Biochemist: The target is an ArsR family transcriptional regulator from the Terrabacteria group.

Target sequence: MNNQVPSLKEVDRLIHEPSRSIILAILNVIPKADFLYLQRETDLTKGNLTIHLSKLEDAGYIQIEKTYLEKRLLTVCKITNKGRKAFKTYLEQLKQFIDDTK

Starting nanobody, numbered sequentially: QVQLVESGGSLVQPGGSLRLSCAASGRTSSIDVMGWFRQAPGKEREFVAAIVWSGGSTNYADSAKGRFTLSRDNTKNTVYLQMNSLKPDDTAVYYCAAMLLFASLTKGKYYDYWGQGTQVTVSS

The predicted pose of the binder on its target:
Amino acid sequence: MNNQVPSLKEVDRLIHEPSRSIILAILNVIPKADFLYLQRETDLTKGNLTIHLSKLEDAGYIQIEKTYLEKRLLTVCKITNKGRKAFKTYLEQLKQFIDDTK
Amino acid sequence: QVQLVESGGSLVQPGGSLRLSCAASGRTSSIDVMGWFRQAPGKEREFVAAIVWSGGSTNYADSAKGRFTLSRDNTKNTVYLQMNSLKPDDTAVYYCAAMLLFASLTKGKYYDYWGQGTQVTVSS
């Protein structure tokens, strides 16, 4: 047992990445976010955002869909229940790490 | 309009290797994703692998991981599926597909263009 030693060894390495943690934070608050909105909020290139979204979907943390809105085809992202749980666990781990290093 | 032409399907023995090619032509600058699907006799078409054109990120079905490698040649708008350690269960018609607007890589309904397919047969 090593709960007195500061450590991030057990954090989800998929989520522990600046872009992906921000993406999940946005999707945890906004029930549906389209690709363009996410690109603006994250300030990522199209290619980089696409890579991060694909990795999150492969882990089952988000769903990526095409849908029509007012006759425009949009890429829409939603966080899954698995994603919400994983993100909550990640935030708890970060809080513990911060508390351990004070 | 995008045209996709698969090639490389063949008869191989179990444990063998095969490389499939898919060449895209036409308005290829609008392609976000290229992928491979397969359909075995009596089964529904299933996802095999996909590559996101911007950045080259790949995604593989569980049945393909560790055995199949998807790569691309940006100069020719061509993707390659290297298939190693082939099993009889890999026997299927393999289809190349292109997605114009990025969405879920594993969902065939989001792919806008499809090739005619190339037959892969793995038998002892």

Structural biologist: All structures and binding effects here are predicted rather than measured, and could be mistaken.

Biochemist: In the first trial, does the nanobody bind less or more avidly with S54→N, F102→H, Y110→W and D112→Y?

Structural biologist: Far less avidly, by prediction, and no reliable pose emerges. The original side chains hydrogen-bond to the backbone of target G47, pack around its F35, lie against its E65 and pair with its K66, respectively. No single swap can be blamed.

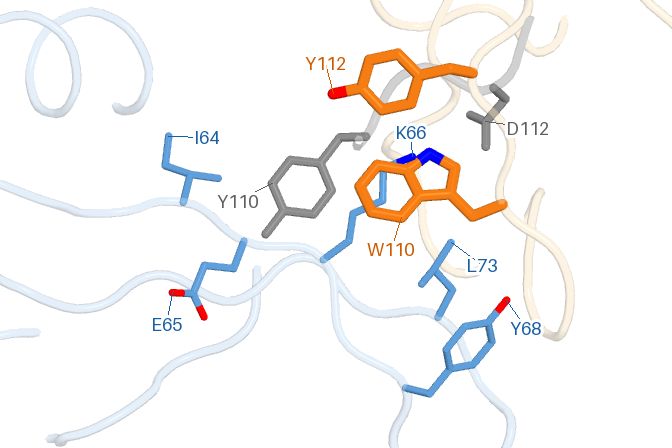
Y110→W and D112→Y overlaid on the earlier pose near target E65 and K66, with old side chains gray, new ones orange and target residues blue. The close-ups each come from a single predicted structure, whose polar contacts are dashed; the text counts only contacts that most of the models share.

Biochemist: If we introduce S104→Y, should we expect improvement?

Structural biologist: No, expect a steep decline. This CDR3 serine hydrogen-bonds to target E57 and, backbone to backbone, to I64. With tyrosine the pose becomes uncertain, perhaps because the ring lacks room.

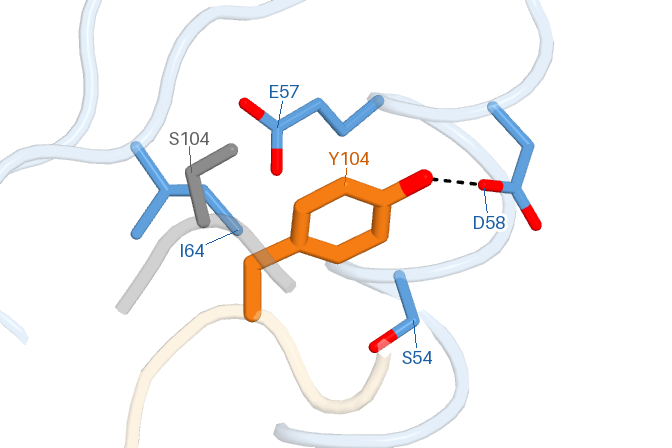
S104→Y near target S54, E57 and I64.

Biochemist: How do you rate F102→Y, also in CDR3?

Structural biologist: Beneficial, most likely, so it enters the parent sequence. Tyrosine keeps the packing on target F35 and the backbone hydrogen bond to T75, but trades the other side-chain contacts for K46. Binder L105 gains target T50 and I51, while binder D32 loses its salt bridge to K46. The interface seems to resettle, so the gain may be indirect.

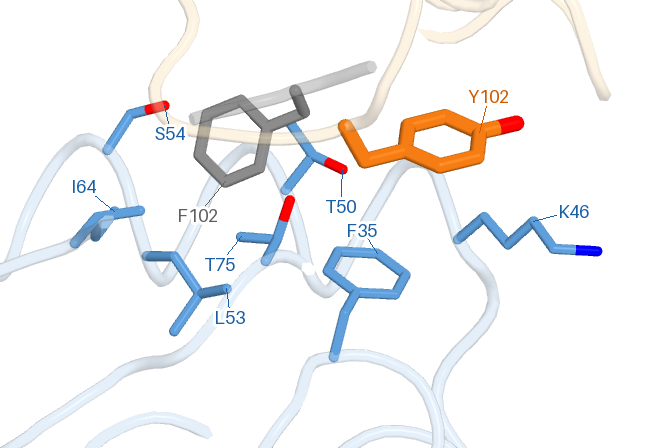
F102→Y near target F35, K46 and T75.

Biochemist: Do T58→V, Y102→G, S104→G and Y110→R make it a weaker binder?

Structural biologist: Yes, much weaker in the prediction, with no trustworthy pose. The swaps remove the ring against target F35 and two side chains that hydrogen-bond to target E57. Two glycines might also loosen CDR3.

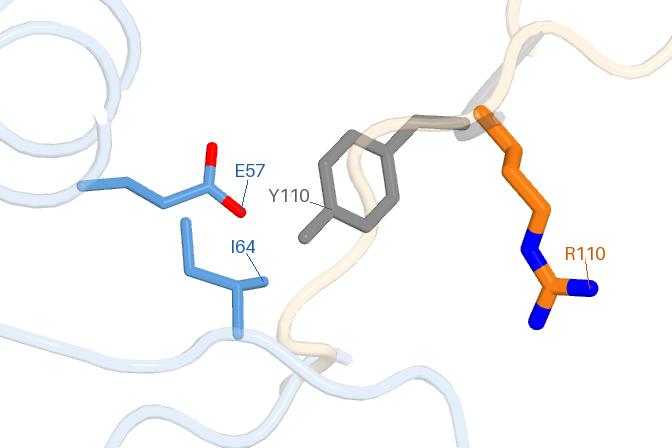
Y110→R overlaid on the earlier pose near target E57 and I64.

Biochemist: How would T58→P change engagement?

Structural biologist: It weakens predicted engagement. This CDR2 threonine only grazes target I51, and proline makes no lasting contact. So small a loss explains little; proline may strain the backbone.

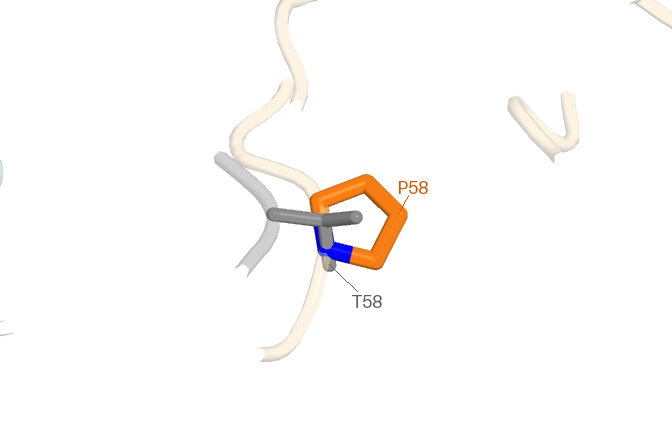
T58→P in the binder.

Biochemist: Would V52→L, S104→Y, K109→S and Y110→L be a step backward?

Structural biologist: Yes, predicted binding worsens sharply, leaving no dependable pose. Binder V52 rests on target G47, and K109 has no stable partner. Leucine cannot reproduce binder Y110's side-chain hydrogen bonds, and S104→Y has already fared badly alone.

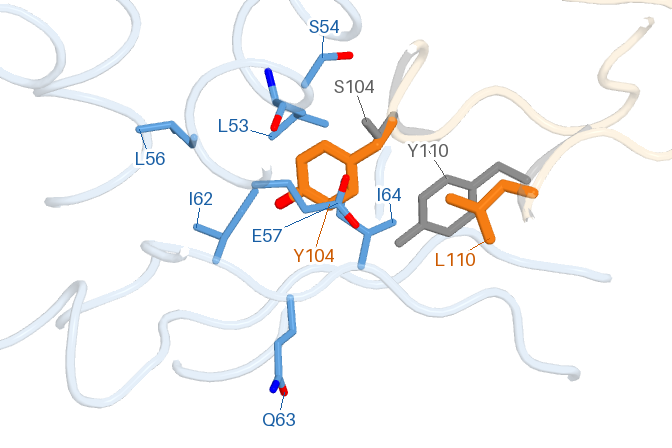
Y110→L and S104→Y overlaid on the earlier pose near target E57 and I64.

Biochemist: Is binding less or more avid with S57→F in CDR2?

Structural biologist: Much less avid, as modelled. Serine touches target G47; phenylalanine adds I51, but binder L101 loses its packing on target K66. The rigid ring may shift the fit elsewhere.

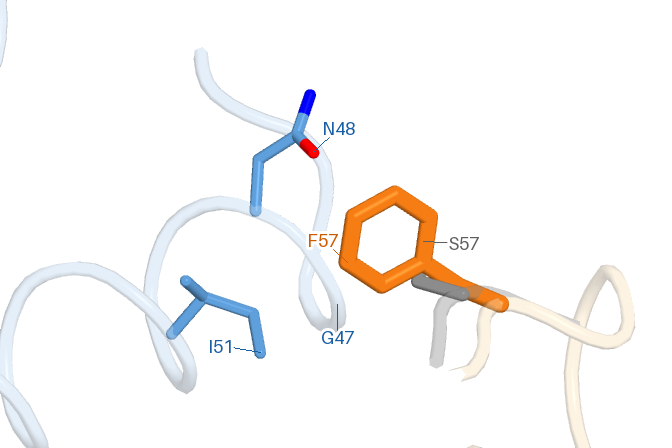
S57→F near target G47, N48 and I51.

Biochemist: Should we expect improvement from V33→I, V52→I, S57→L and L101→F?

Structural biologist: Yes, improvement is expected, and all four join the parent sequence. Binder I52 and L57 extend from target G47 to I51, with L57 also reaching N48. Binder F101 gives up packing on target K66 and L74 for F35, L36 and T75, keeping L73. In CDR1, I33 merely brushes target T50. Fuller hydrophobic coverage plausibly helps, though the credit cannot be divided.

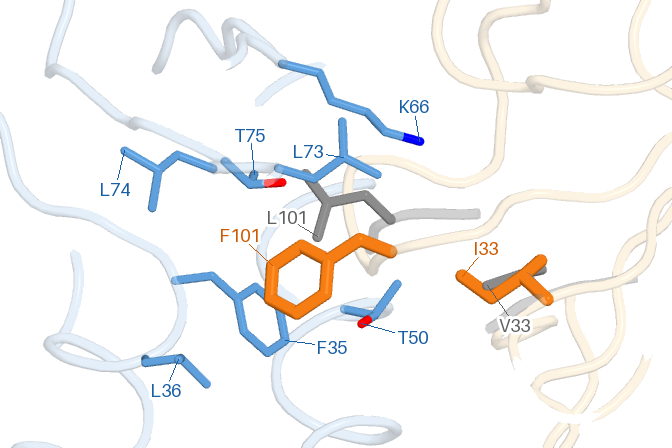
L101→F and V33→I near target F35, L36, T50 and L73.

Biochemist: What is your rating of Y102→N?

Structural biologist: Very harmful, most likely. Asparagine retains tyrosine's partners and adds a hydrogen bond to target T50, but binder L57 loses target I51 and binder F101 loses target L36. An extra polar contact apparently cannot replace the aromatic ring.

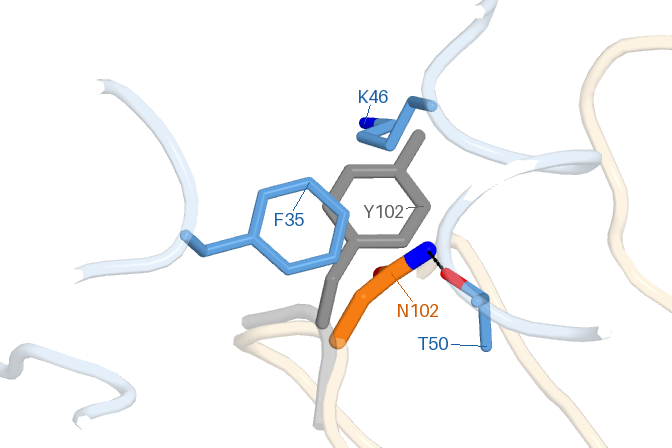
Y102→N near target F35, K46 and T50.

Biochemist: Does T106→K weaken the binder?

Structural biologist: Yes, it is predicted to be weaker. Threonine packs against and hydrogen-bonds to target D58. Lysine forms a salt bridge there, but neighboring binder K107 loses its own, so the two lysines may compete.

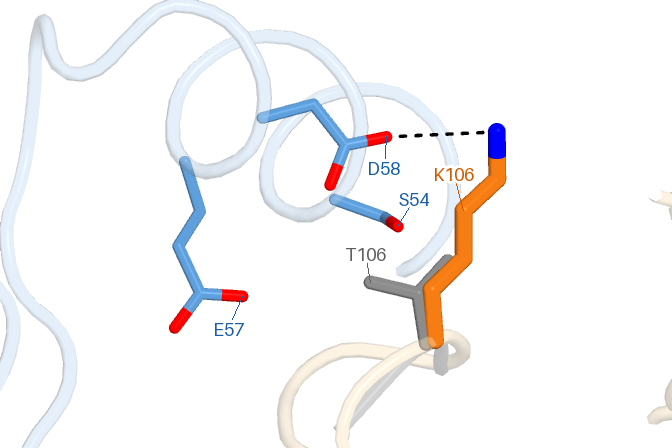
T106→K near target E57 and D58.

Biochemist: What do L57→E, L100→S, F101→L and T106→I do to engagement?

Structural biologist: They weaken it greatly in the model, and no convincing pose remains. Together they put charge beside target I51, shrink both side chains on target L73 and remove the hydroxyl facing target D58. Any of these could matter.

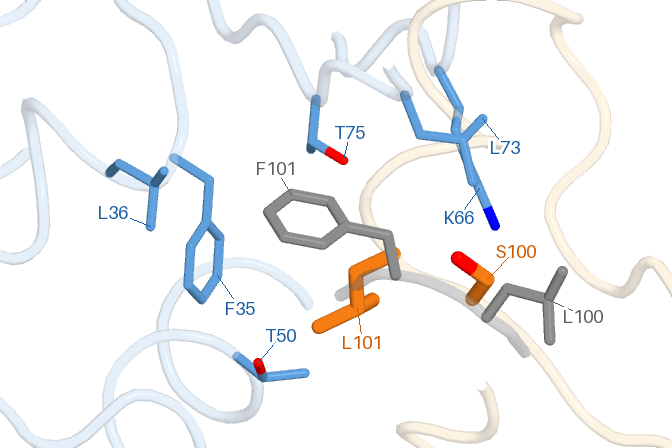
F101→L and L100→S overlaid on the earlier pose near target F35, L36 and L73.

Biochemist: Would I52→V, Y102→Q, T106→S and Y110→K set the design back?

Structural biologist: Yes, predicted binding falls steeply, and the pose is unresolved. The side chains facing target I51 and D58 shrink, and the rings against target F35 and I64 disappear. Losing those rings is a plausible cause, but is not isolated.

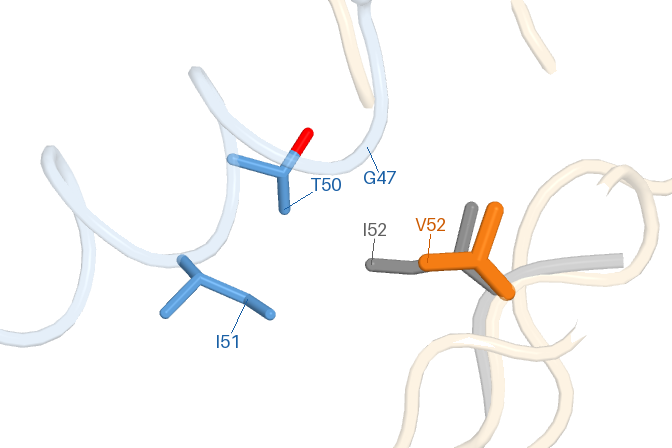
I52→V overlaid on the earlier pose near target G47, T50 and I51.

Biochemist: Does the L100→H variant bind less or more avidly?

Structural biologist: More avidly, by prediction, and it becomes the parent sequence. Like leucine, histidine packs on target L73. The backbone hydrogen bond to target K66 passes from binder F101 to H100, and binder I52 gains target T50, though binder S104 loses a hydrogen bond to target S54. CDR3 may simply sit better.

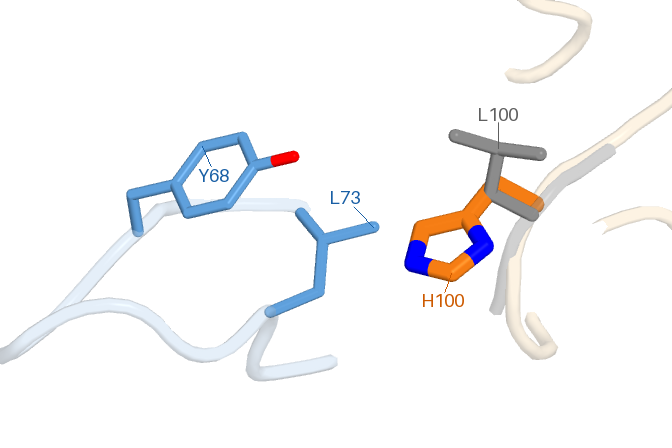
L100→H near target Y68 and L73.

Biochemist: With S104→Q, should the binder improve?

Structural biologist: No, expect a decline. Glutamine keeps serine's contacts with target S54 and E57, adding packing on E57 and I64 and a hydrogen bond to D58. Those gains don't explain the outcome, but crowding would fit both this and the tyrosine result.

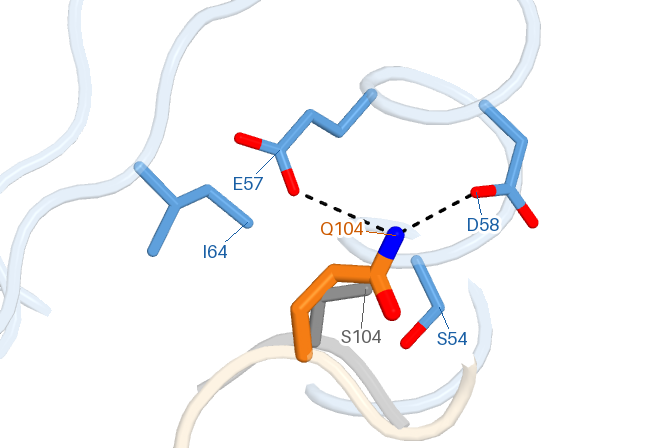
S104→Q near target S54, E57, D58 and I64.

Biochemist: How does K107→N rate?

Structural biologist: Neutral, most likely, so lysine stays. Its salt bridges to target E57 and D58 give way to a glancing touch on E57. They may contribute little, as is common for charge pairs exposed to water.

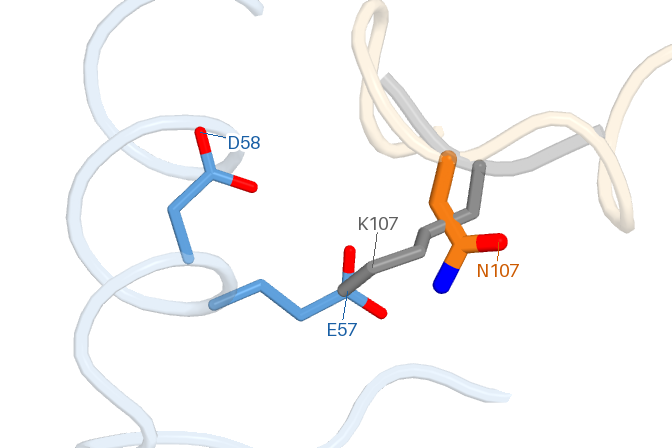
K107→N near target E57 and D58.

Biochemist: Is the binder weaker with H100→W?

Structural biologist: Yes, far weaker, as computed. Tryptophan only skims target K66 and L73, losing histidine's backbone hydrogen bond and close packing. It is probably too bulky to settle there.

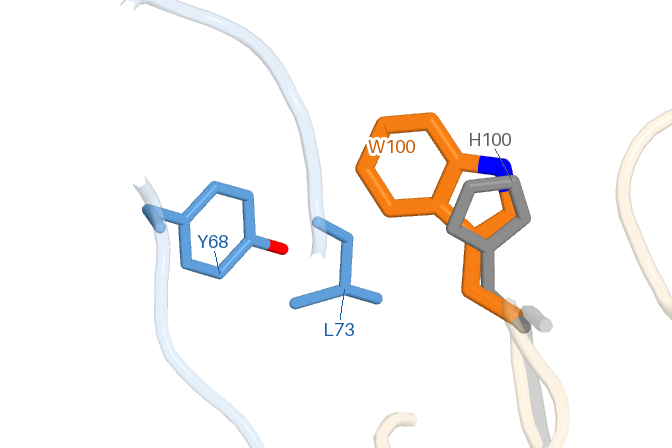
H100→W near target Y68 and L73.

Biochemist: How would F101→P, S104→L, K107→D and D112→S affect engagement?

Structural biologist: They severely weaken predicted engagement, with no credible pose. The ring on target F35 and L36 goes, as do the serine's hydrogen bond to target E57 and the salt bridge to target K66. Binder D107 would also face two acidic residues. These effects cannot be separated.

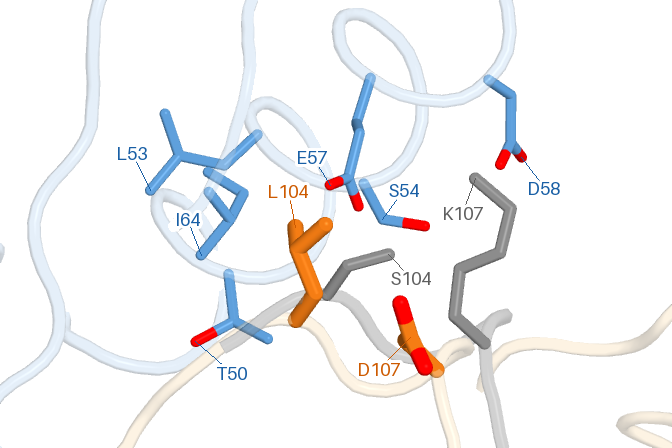
S104→L and K107→D near target S54, E57 and D58.

Biochemist: Would T58→E be a step backward?

Structural biologist: No, the prediction is more like standing still, and threonine stays. Either residue just brushes target I51. Tolerance of charge here fits the idea that proline's problem lies in the backbone.

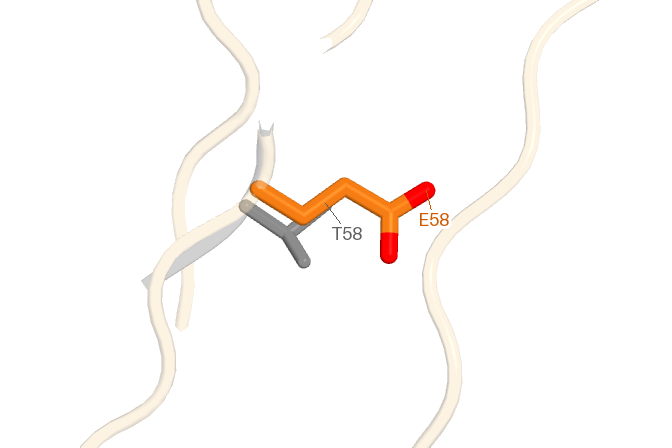
T58→E in the binder.

Biochemist: Is binding less or more avid with I33→P, I52→L, Y102→L and S104→A?

Structural biologist: Far less avid, by prediction, with no settled pose. The swaps alter two side chains near target T50, remove the ring on target F35 and delete the hydroxyl bonded to target E57. Their individual shares are unknown.

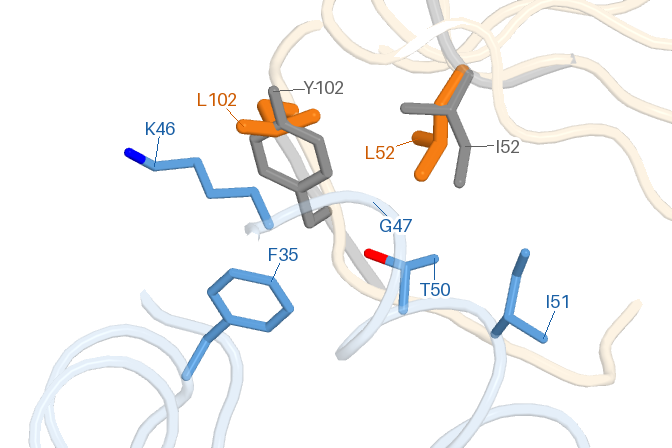
Y102→L and I52→L overlaid on the earlier pose near target F35, K46 and I51.

Biochemist: Which design is best overall?

Structural biologist: The one carrying V33→I, V52→I, S57→L, L100→H, L101→F and F102→Y. It is predicted to bind far better than the starting nanobody, with a confidently modelled interface.

Final sequence: QVQLVESGGSLVQPGGSLRLSCAASGRTSSIDIMGWFRQAPGKEREFVAAIIWSGGLTNYADSAKGRFTLSRDNTKNTVYLQMNSLKPDDTAVYYCAAMHFYASLTKGKYYDYWGQGTQVTVSS

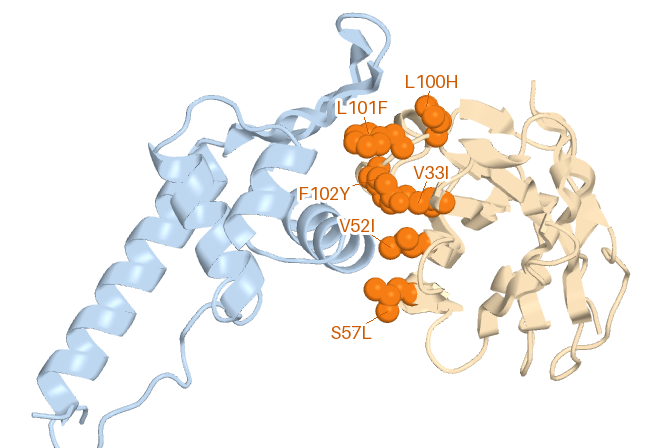
The final complex, target pale blue and binder pale orange, with changed side chains as orange spheres.

Biochemist: What does this target want from a binder?

Structural biologist: The predictions favor an interface carried mainly by CDR3. Binder F101 and Y102 place aromatic rings against target F35, with F101 also covering L36 and L73. Binder H100 supplies a medium-sized ring beside target L73. In CDR2, they favor aliphatic I52 and L57 over target G47 and I51, although those and F101 improve the design only as part of a group.

Facing target E57 and D58, the predictions favor small hydroxyl side chains at binder 104 and 106, while the charge at 107 appears dispensable. Binder Y110 and D112 contact target K66 and seem worth keeping, though neither is changed alone.

They disfavor phenylalanine at binder 57, proline at 58, tryptophan at 100, asparagine at 102, larger residues at 104 and lysine at 106. An added contact often accompanies poorer predicted binding, so judge each swap by what its neighbors lose too.